# Mutating a minibinder against a Bacteroidales protein

The starting design is a 90-residue minibinder that rests its fourth and fifth helices against the target, a Type I restriction enzyme R protein N-terminal domain-containing protein from Bacteroidales.

Target sequence: MQTLWDPLRKKEVALTPEEKVRQWFISYLNRSCGVPMTLMNSEVSLQYGAKPFRADVVVFDRTGLPIMVVECKREDVEIGPDVLRQALRYHAVLNIDYVVLTNGRTTYVYKRDAKGVFSPLRAVPNYESMLCRGI

Starting design: DDELLEFLIKYGKENPELKKKAYKFILKVVKDGGEEEIKKFLRIFIIKIKKYQGKNFRANLVVYLREKSPEVSEKFEKKVRKVFKELESQ

A model of the two together, with the target as the first chain:
């Protein structure tokens, strides 16, 4: 069985099509967006009341509060309007600032405003921009 | 109280029941505590959680507080940022 090193969980994990996308995006967040490795975690289980959630990656601000959730799909999975709409509805209750969906080819980024409305962004913001929430 | 919080944080990583007790304890402290009590608690929380508990504990705590009481969650998050800023200046 082939494996990949996961720097967030600090262990070898199974090499799957989805894991390839997840590890690529972690590297992208770190190298291209400036997110410190210590401020990310992978494969996070969250519980909102009785409703379970699974986030592929969570990004935290420097105080340790969650600011971004990422859903990774394998490259051959299309991310269409219905998938995006469902994912945004699914994550809305968590009140987390950014929701990202990616299949490695296309990445969709949404920012939540103070009223809970998601608006699309052209790209994943750099980490310092992620931290700006009413300075 | 500080010793209880440290115990719950330290051992809650591997025990779901202790983790839940820690969340309930934190909710009560933030909801019912005075300004100085909450500040003292959060200084210990920030220091100890970095040592014993990972980012998953913090994410789940915030989600727990938001589900139980948006008002308490907002208070917690605001005060965490304030205490964190104060600790950075030391």
């Amino acid at each position: 069985m082939q494996t990949l090193w996961d720097p967030l969980r600090k262990k070898e994990v199974a090499l799957t099509p989805e894991e390839k996308v997840r590890q690529w995006f972690i590297s992208y967040l770190n190298r291209s967006c400036g997110v410190p490795m210590t401020l990310m975690n992978s494969e996070v289980s969250l519980q909102y009341g009785a409703k379970p959630f699974r986030a592929d990656v969570v990004v935290f601000d420097r105080t340790g509060l969650p600011i971004m959730v990422v859903e990774c799909k394998r490259e051959d999975v299309e991310i269409g309007p219905d998938v995006l709409r469902q994912a945004l509805r699914y994550h809305a209750v968590l009140n987390i600032d950014y929701v990202v969906l990616t299949n490695g080819r296309t990445t969709y980024v949404y920012k939540r405003d103070a009223k809970g409305v998601f608006s699309p962004l052209r790209a994943v913001p750099n980490y310092e921009s992620m931290l700006c929430r009413g300075i | 109280d500080d010793e209880l919080l440290e115990f719950l944080i330290k051992y809650g990583k591997e025990n779901p029941e202790l983790k839940k007790k820690a969340y309930k304890f934190i909710l009560k402290v933030v909801k019912d505590g005075g300004e100085e009590e909450i500040k003292k608690f959060l200084r210990i929380f920030i220091i100890k959680i970095k040592k014993y508990q990972g980012k998953n504990f913090r994410a789940n705590l915030v989600v727990y507080l938001r589900e139980k009481s948006p008002e308490v969650s907002e208070k917690f998050e605001k005060k965490v940022r304030k205490v964190f800023k104060e600790l950075e200046s030391q």

Helix 4 lies across the target's F60, P66, L46, Y48 and L94, with binder N60 and R66 hydrogen bonding to the target backbone. Helix 5 covers the target loop from R62 to L65.

All structures and binding outcomes here are computational predictions, and none comes from an assay. Each candidate is made from, and compared with, the best design so far, called the reference.

## R to D at position 81

Judge this candidate: does predicted binding drop?

Result: Yes, it drops. R81, on helix 5, lies against target T63 and L65, whereas aspartate only grazes T63. Removing a positive charge near target R133 might seem useful, but the short acidic side chain probably gives up too much packing. The reference keeps R81.

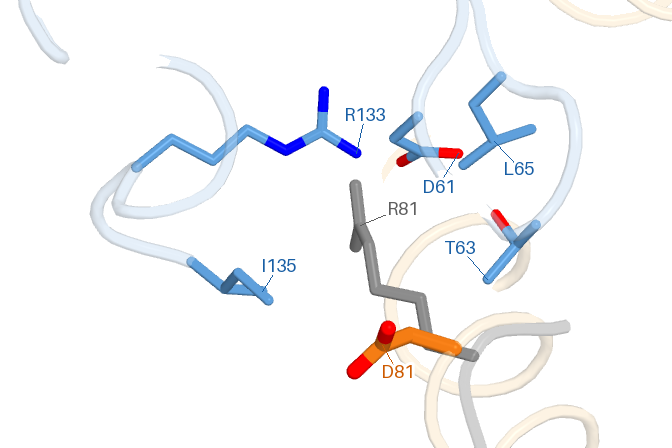
R to D at position 81, with the old side chain gray, the new one orange, and target D61, T63, L65 and R133 blue. Here and below, any dashes link polar atoms that lie close in one sampled model; the description keeps to bonds found in a majority of the models.

## N to E at position 56

Is this mutation predicted to help or hurt?

Result: Neither. Glutamate on helix 4 keeps the contact with target V44 but loses asparagine's hydrogen bond to target N41, while binder V80 picks up target L65. That bond may be dispensable, or its loss offset. N56 stays.

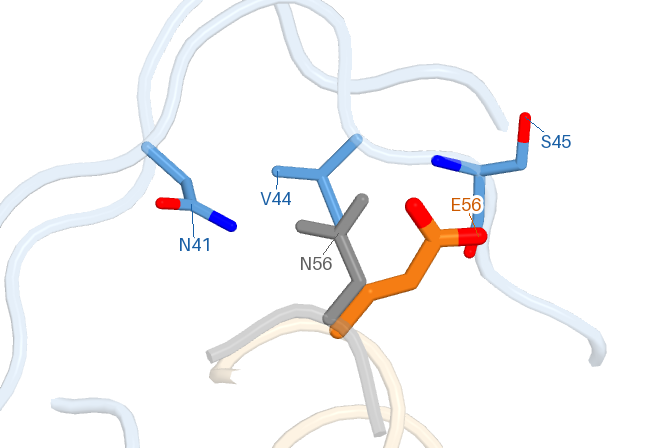
N to E at position 56, with target N41, V44 and S45.

## F to S at position 76

Is this mutation favorable or unfavorable for modelled binding?

Result: Strongly unfavorable. F76 only brushes target L65, yet with serine the binder cannot be placed reliably. So small a contact does not explain the loss; the ring may help hold the binder's own helices in position. F76 stays.

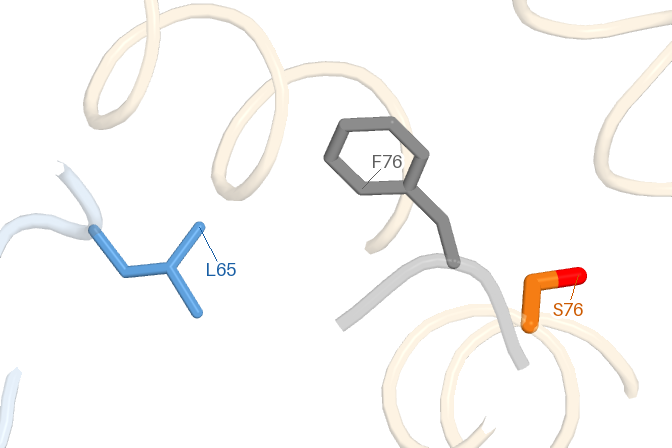
F to S at position 76, overlaid on the reference pose beside target L65.

## K to L at position 55

Would this mutation be a gain or a loss for predicted binding?

Result: A gain. K55, on helix 4, touches target T38, L39, M40, N41 and F60, and leucine keeps all but T38. Much of this patch is hydrophobic, so it plausibly prefers a nonpolar side chain to a charged one. L55 joins the reference.

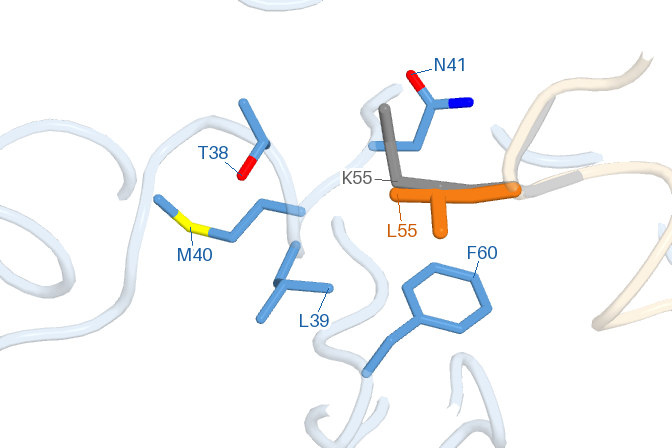
K to L at position 55, with target T38, L39, M40, N41 and F60.

## V to I at position 62

What is the computed verdict on this mutation?

Result: Indifferent, with no real change. Valine on helix 4 rests on target P66, and the slightly longer isoleucine also reaches target L65. The added contact brings no evident benefit, so V62 stays.

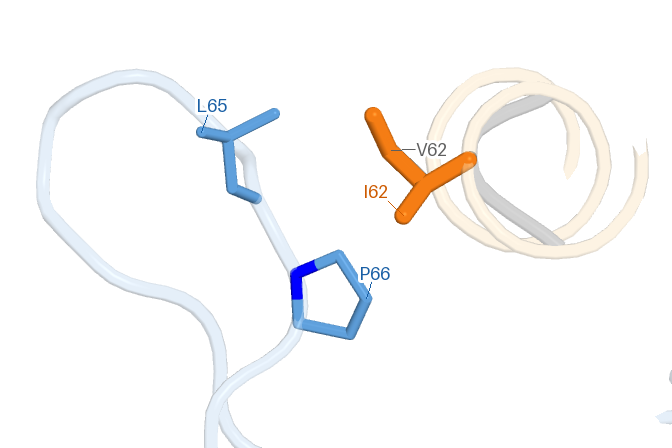
V to I at position 62, with target L65 and P66.

## R to M at position 58

Judge this candidate: does modelled binding fall?

Result: No, it climbs. Arginine on helix 4 meets target G64, while methionine covers both G64 and L65. Nearby, binder V80 gains target L65, binder L55 trades target N41 for G64, and binder R81 leaves target T63. A flexible, uncharged side chain probably helps enclose the loop's leucine. M58 is carried forward.

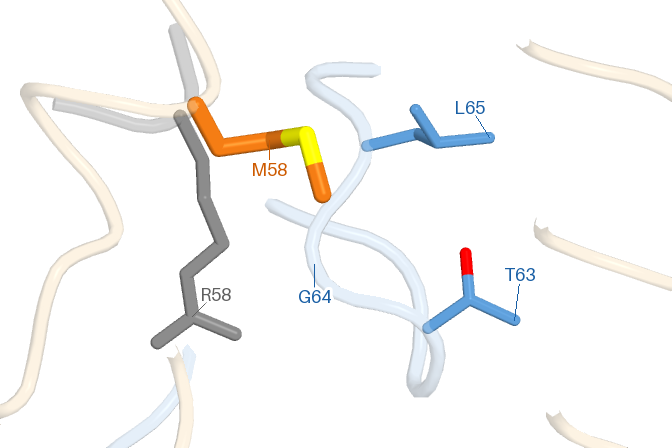
R to M at position 58, with target T63, G64 and L65.

## A to V at position 59 and R to I at position 66

Are these mutations together expected to help or hurt?

Result: They hurt badly, and no reliable bound arrangement emerges. In the reference, the small A59 sits against target F60 and P66, while R66 hydrogen bonds to the backbone of target L94 and N95. Valine may crowd the first site, and isoleucine's side chain cannot make those bonds, but this candidate cannot separate the two effects. Neither is kept.

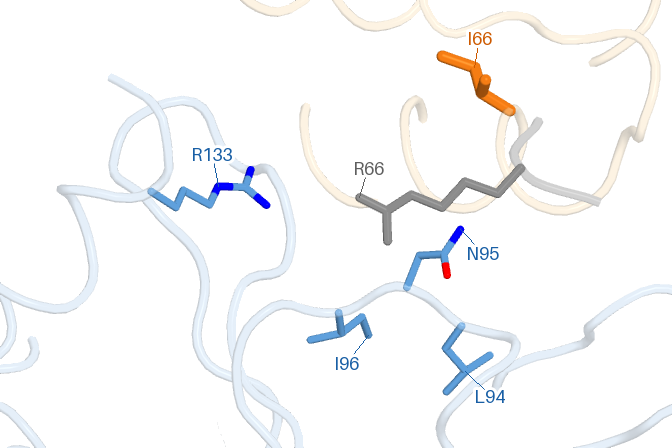
R to I at position 66, overlaid on the reference pose with target L94, N95, I96 and R133.

## E to R at position 67

Is this mutation favorable or unfavorable for predicted binding?

Result: Neither; it looks neutral. Both side chains reach from helix 4 to target Y48 and G49. Since reversing the charge changes so little, this contact probably owes little to electrostatics. E67 stays.

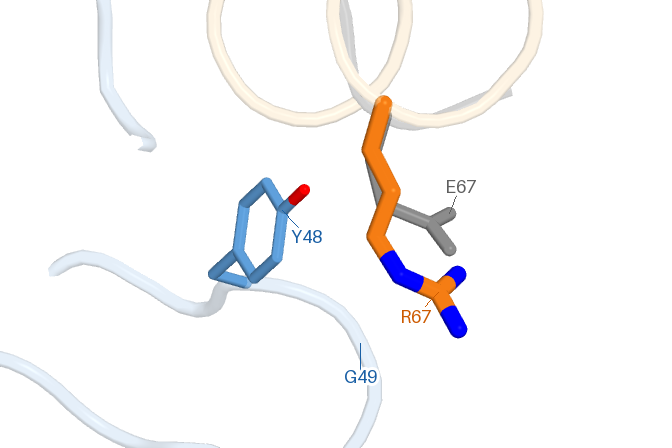
E to R at position 67, with target Y48 and G49.

## E to K at position 77 and F to Y at position 84

Would this pair be a gain or a loss for computed binding?

Result: A gain. On helix 5, lysine at 77 touches target L65 just as glutamate does. Tyrosine at 84 keeps phenylalanine's contacts with target R62 and T63 and adds I135.

Elsewhere, binder E74 gains a hydrogen bond to target N95, binder V80 meets target T63, and binder R81 meets target C132 and is no longer close to the like-charged target R133. Binder R66 loses its backbone hydrogen bonds. Broader packing and less repulsion may explain the gain, though neither mutation can be credited alone. Both enter the reference.

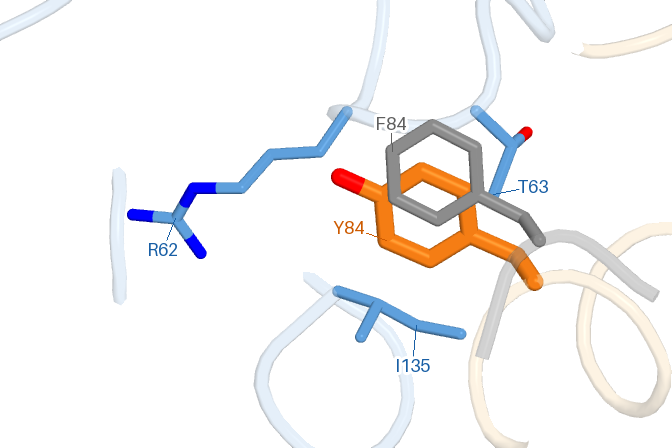
F to Y at position 84, with target R62, T63 and I135.

## Y to M at position 84

What is the predicted verdict on this mutation?

Result: Unfavorable, with weaker modelled binding. Methionine keeps target T63 but loses tyrosine's contacts with target R62 and I135, and binder R81 comes off target C132. A broad ring seems to span this surface better than a slender chain. Y84 stays.

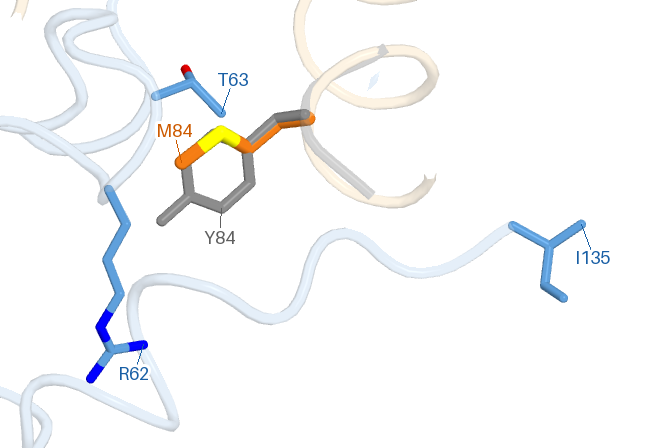
Y to M at position 84, with target R62, T63 and I135.

## R to Y at position 66

Judge this candidate: does predicted binding drop?

Result: Yes, it drops sharply. In the current reference R66 lies against target Y48 and N95; with tyrosine, the binder has no dependable placement. Arginine's backbone hydrogen bonds are already absent, so the trouble may be a rigid ring where a long, flexible, polar chain fits. R66 stays.

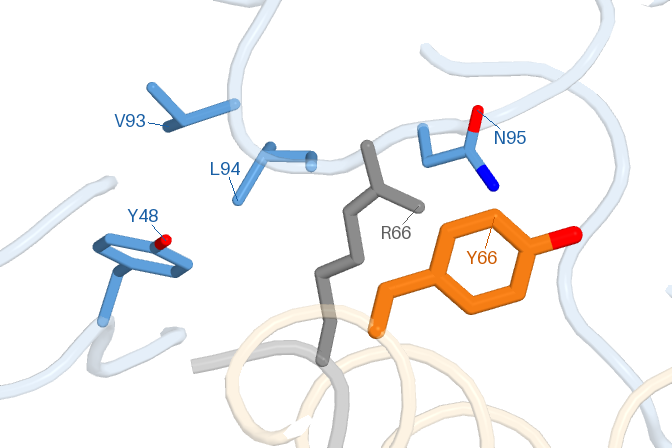
R to Y at position 66, overlaid on the reference pose with target Y48, V93, L94 and N95.

## N to E at position 56 and R to Y at position 66

Does this pair help or hurt modelled binding?

Result: It hurts greatly. N56 contacts target N41 and V44, and R66 target Y48 and N95, but neither replacement keeps a consistent hold. Tyrosine is the likelier cause, since it is very damaging alone, whereas the glutamate is neutral in an earlier reference. Neither is kept.

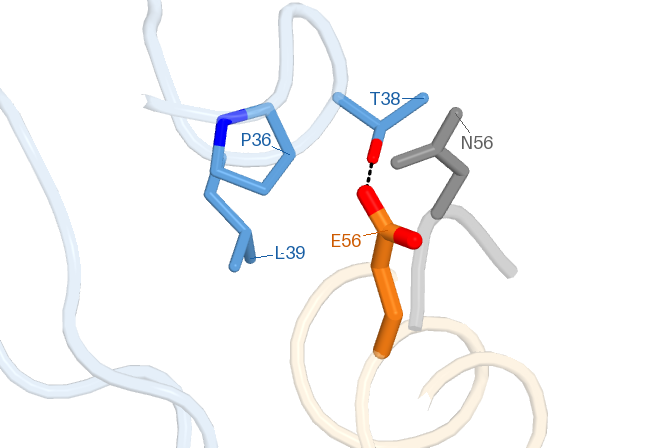
N to E at position 56, with the reference binder overlaid on the candidate's pose near target P36, T38 and L39.

## R to Y at position 81

Is this mutation favorable or unfavorable for computed binding?

Result: Neither; it appears neutral. R81 now forms a salt bridge with target D61 and touches target L65, C132 and I135. Tyrosine hydrogen bonds to D61 instead, keeps L65 and I135, and exchanges C132 for target T63 and R133. The trade seems even, and R81 stays.

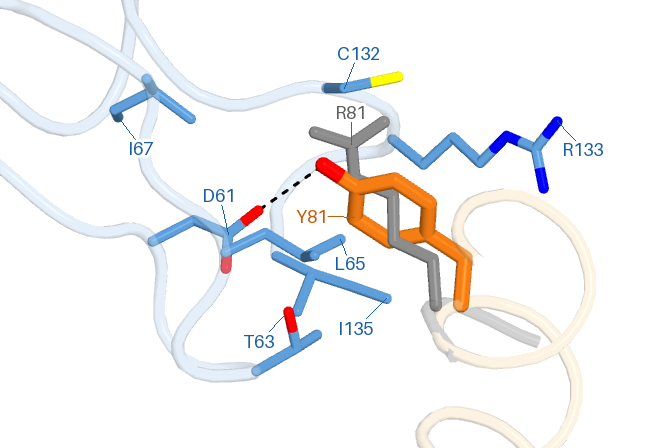
R to Y at position 81, with target D61, T63, L65, C132, R133 and I135.

## V to Y at position 62

Would this mutation be a gain or a loss for predicted binding?

Result: Neither one. Tyrosine keeps valine's contact with target P66, adds target L65, and hydrogen bonds to target N95. However, binder N56 loses target V44 and binder V80 loses target L65, which may cancel the benefit. V62 stays.

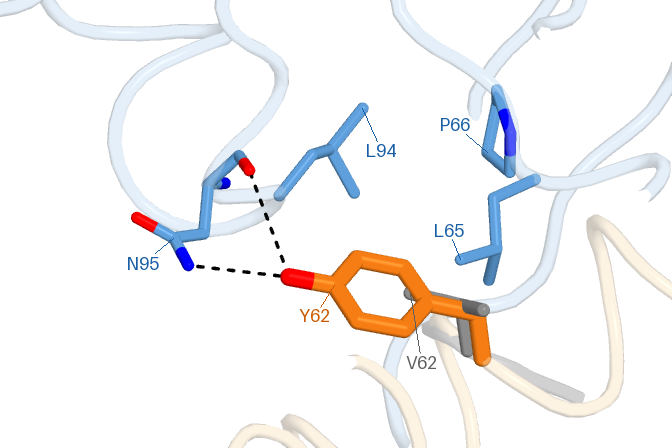
V to Y at position 62, with target L65, P66, L94 and N95.

## S to L at position 73

What is the modelled verdict on this mutation?

Result: Indifferent, with no real change. Serine on helix 5 makes no lasting contact, while leucine reaches target N95. Binder R81 also loses its salt bridge with target D61, possibly offsetting the new packing. S73 stays.

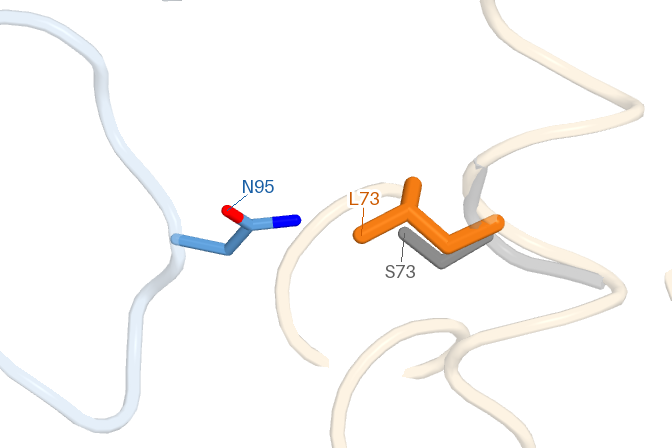
S to L at position 73, with target N95.

## R to H at position 81

Judge this candidate: does computed binding fall?

Result: No, it holds steady. Histidine replaces the salt bridge to target D61 with a hydrogen bond, keeps target L65 and I135, and swaps target C132 for T63. Binder K77 gains a hydrogen bond to the backbone of target N95. As with tyrosine, a polar ring seems an adequate substitute. R81 stays.

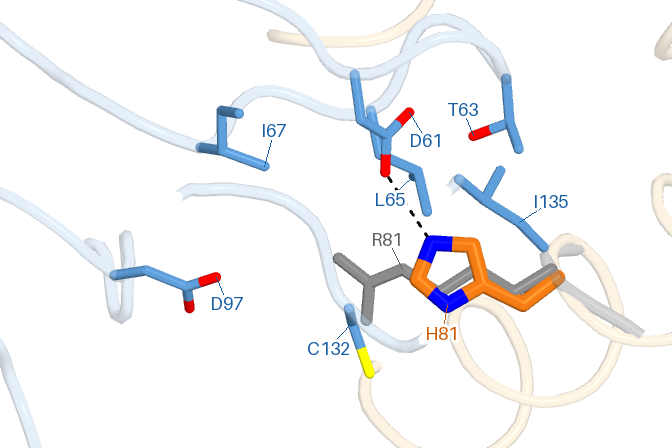
R to H at position 81, with target D61, T63, L65, C132 and I135.

## The final design

The best design carries K to L at position 55, R to M at position 58, E to K at position 77 and F to Y at position 84. Its predicted binding is far better than the starting design's, and its interface is modelled with confidence.

Final sequence: DDELLEFLIKYGKENPELKKKAYKFILKVVKDGGEEEIKKFLRIFIIKIKKYQGLNFMANLVVYLREKSPEVSEKFKKKVRKVYKELESQ

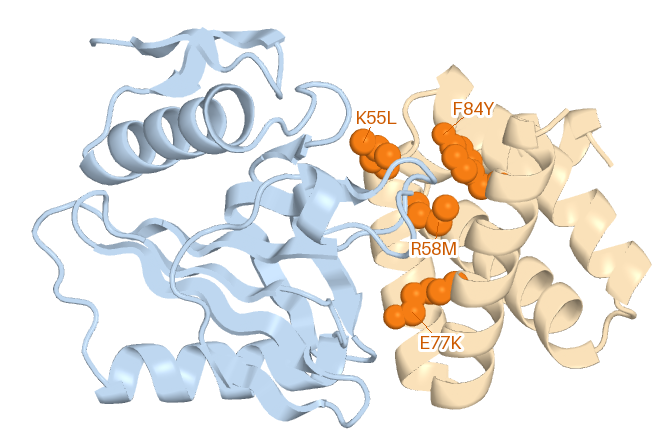
The final complex, with the target pale blue, the binder pale orange and the mutated side chains as orange spheres.

## What this target wants from a binder

On helix 4, the predictions favor nonpolar side chains at 55, against target L39 and F60, and at 58, against target G64 and L65. They also favor keeping arginine at 66. Binder N60 bonds to the backbone of target S45 and Q47, and binder V63 covers target Y48 and L94, though neither is varied here.

On helix 5, they favor phenylalanine at 76 and an aromatic ring at 84, best seen as tyrosine together with lysine at 77. Position 81 accepts arginine, tyrosine or histidine, each able to reach target L65 and bond with target D61.

The predictions argue against aspartate at 81, serine at 76, methionine at 84, tyrosine at 66, and valine at 59 combined with isoleucine at 66. Extra contacts at 62 or 73 bring no predicted gain, so a new contact is best judged alongside what changes elsewhere in the interface.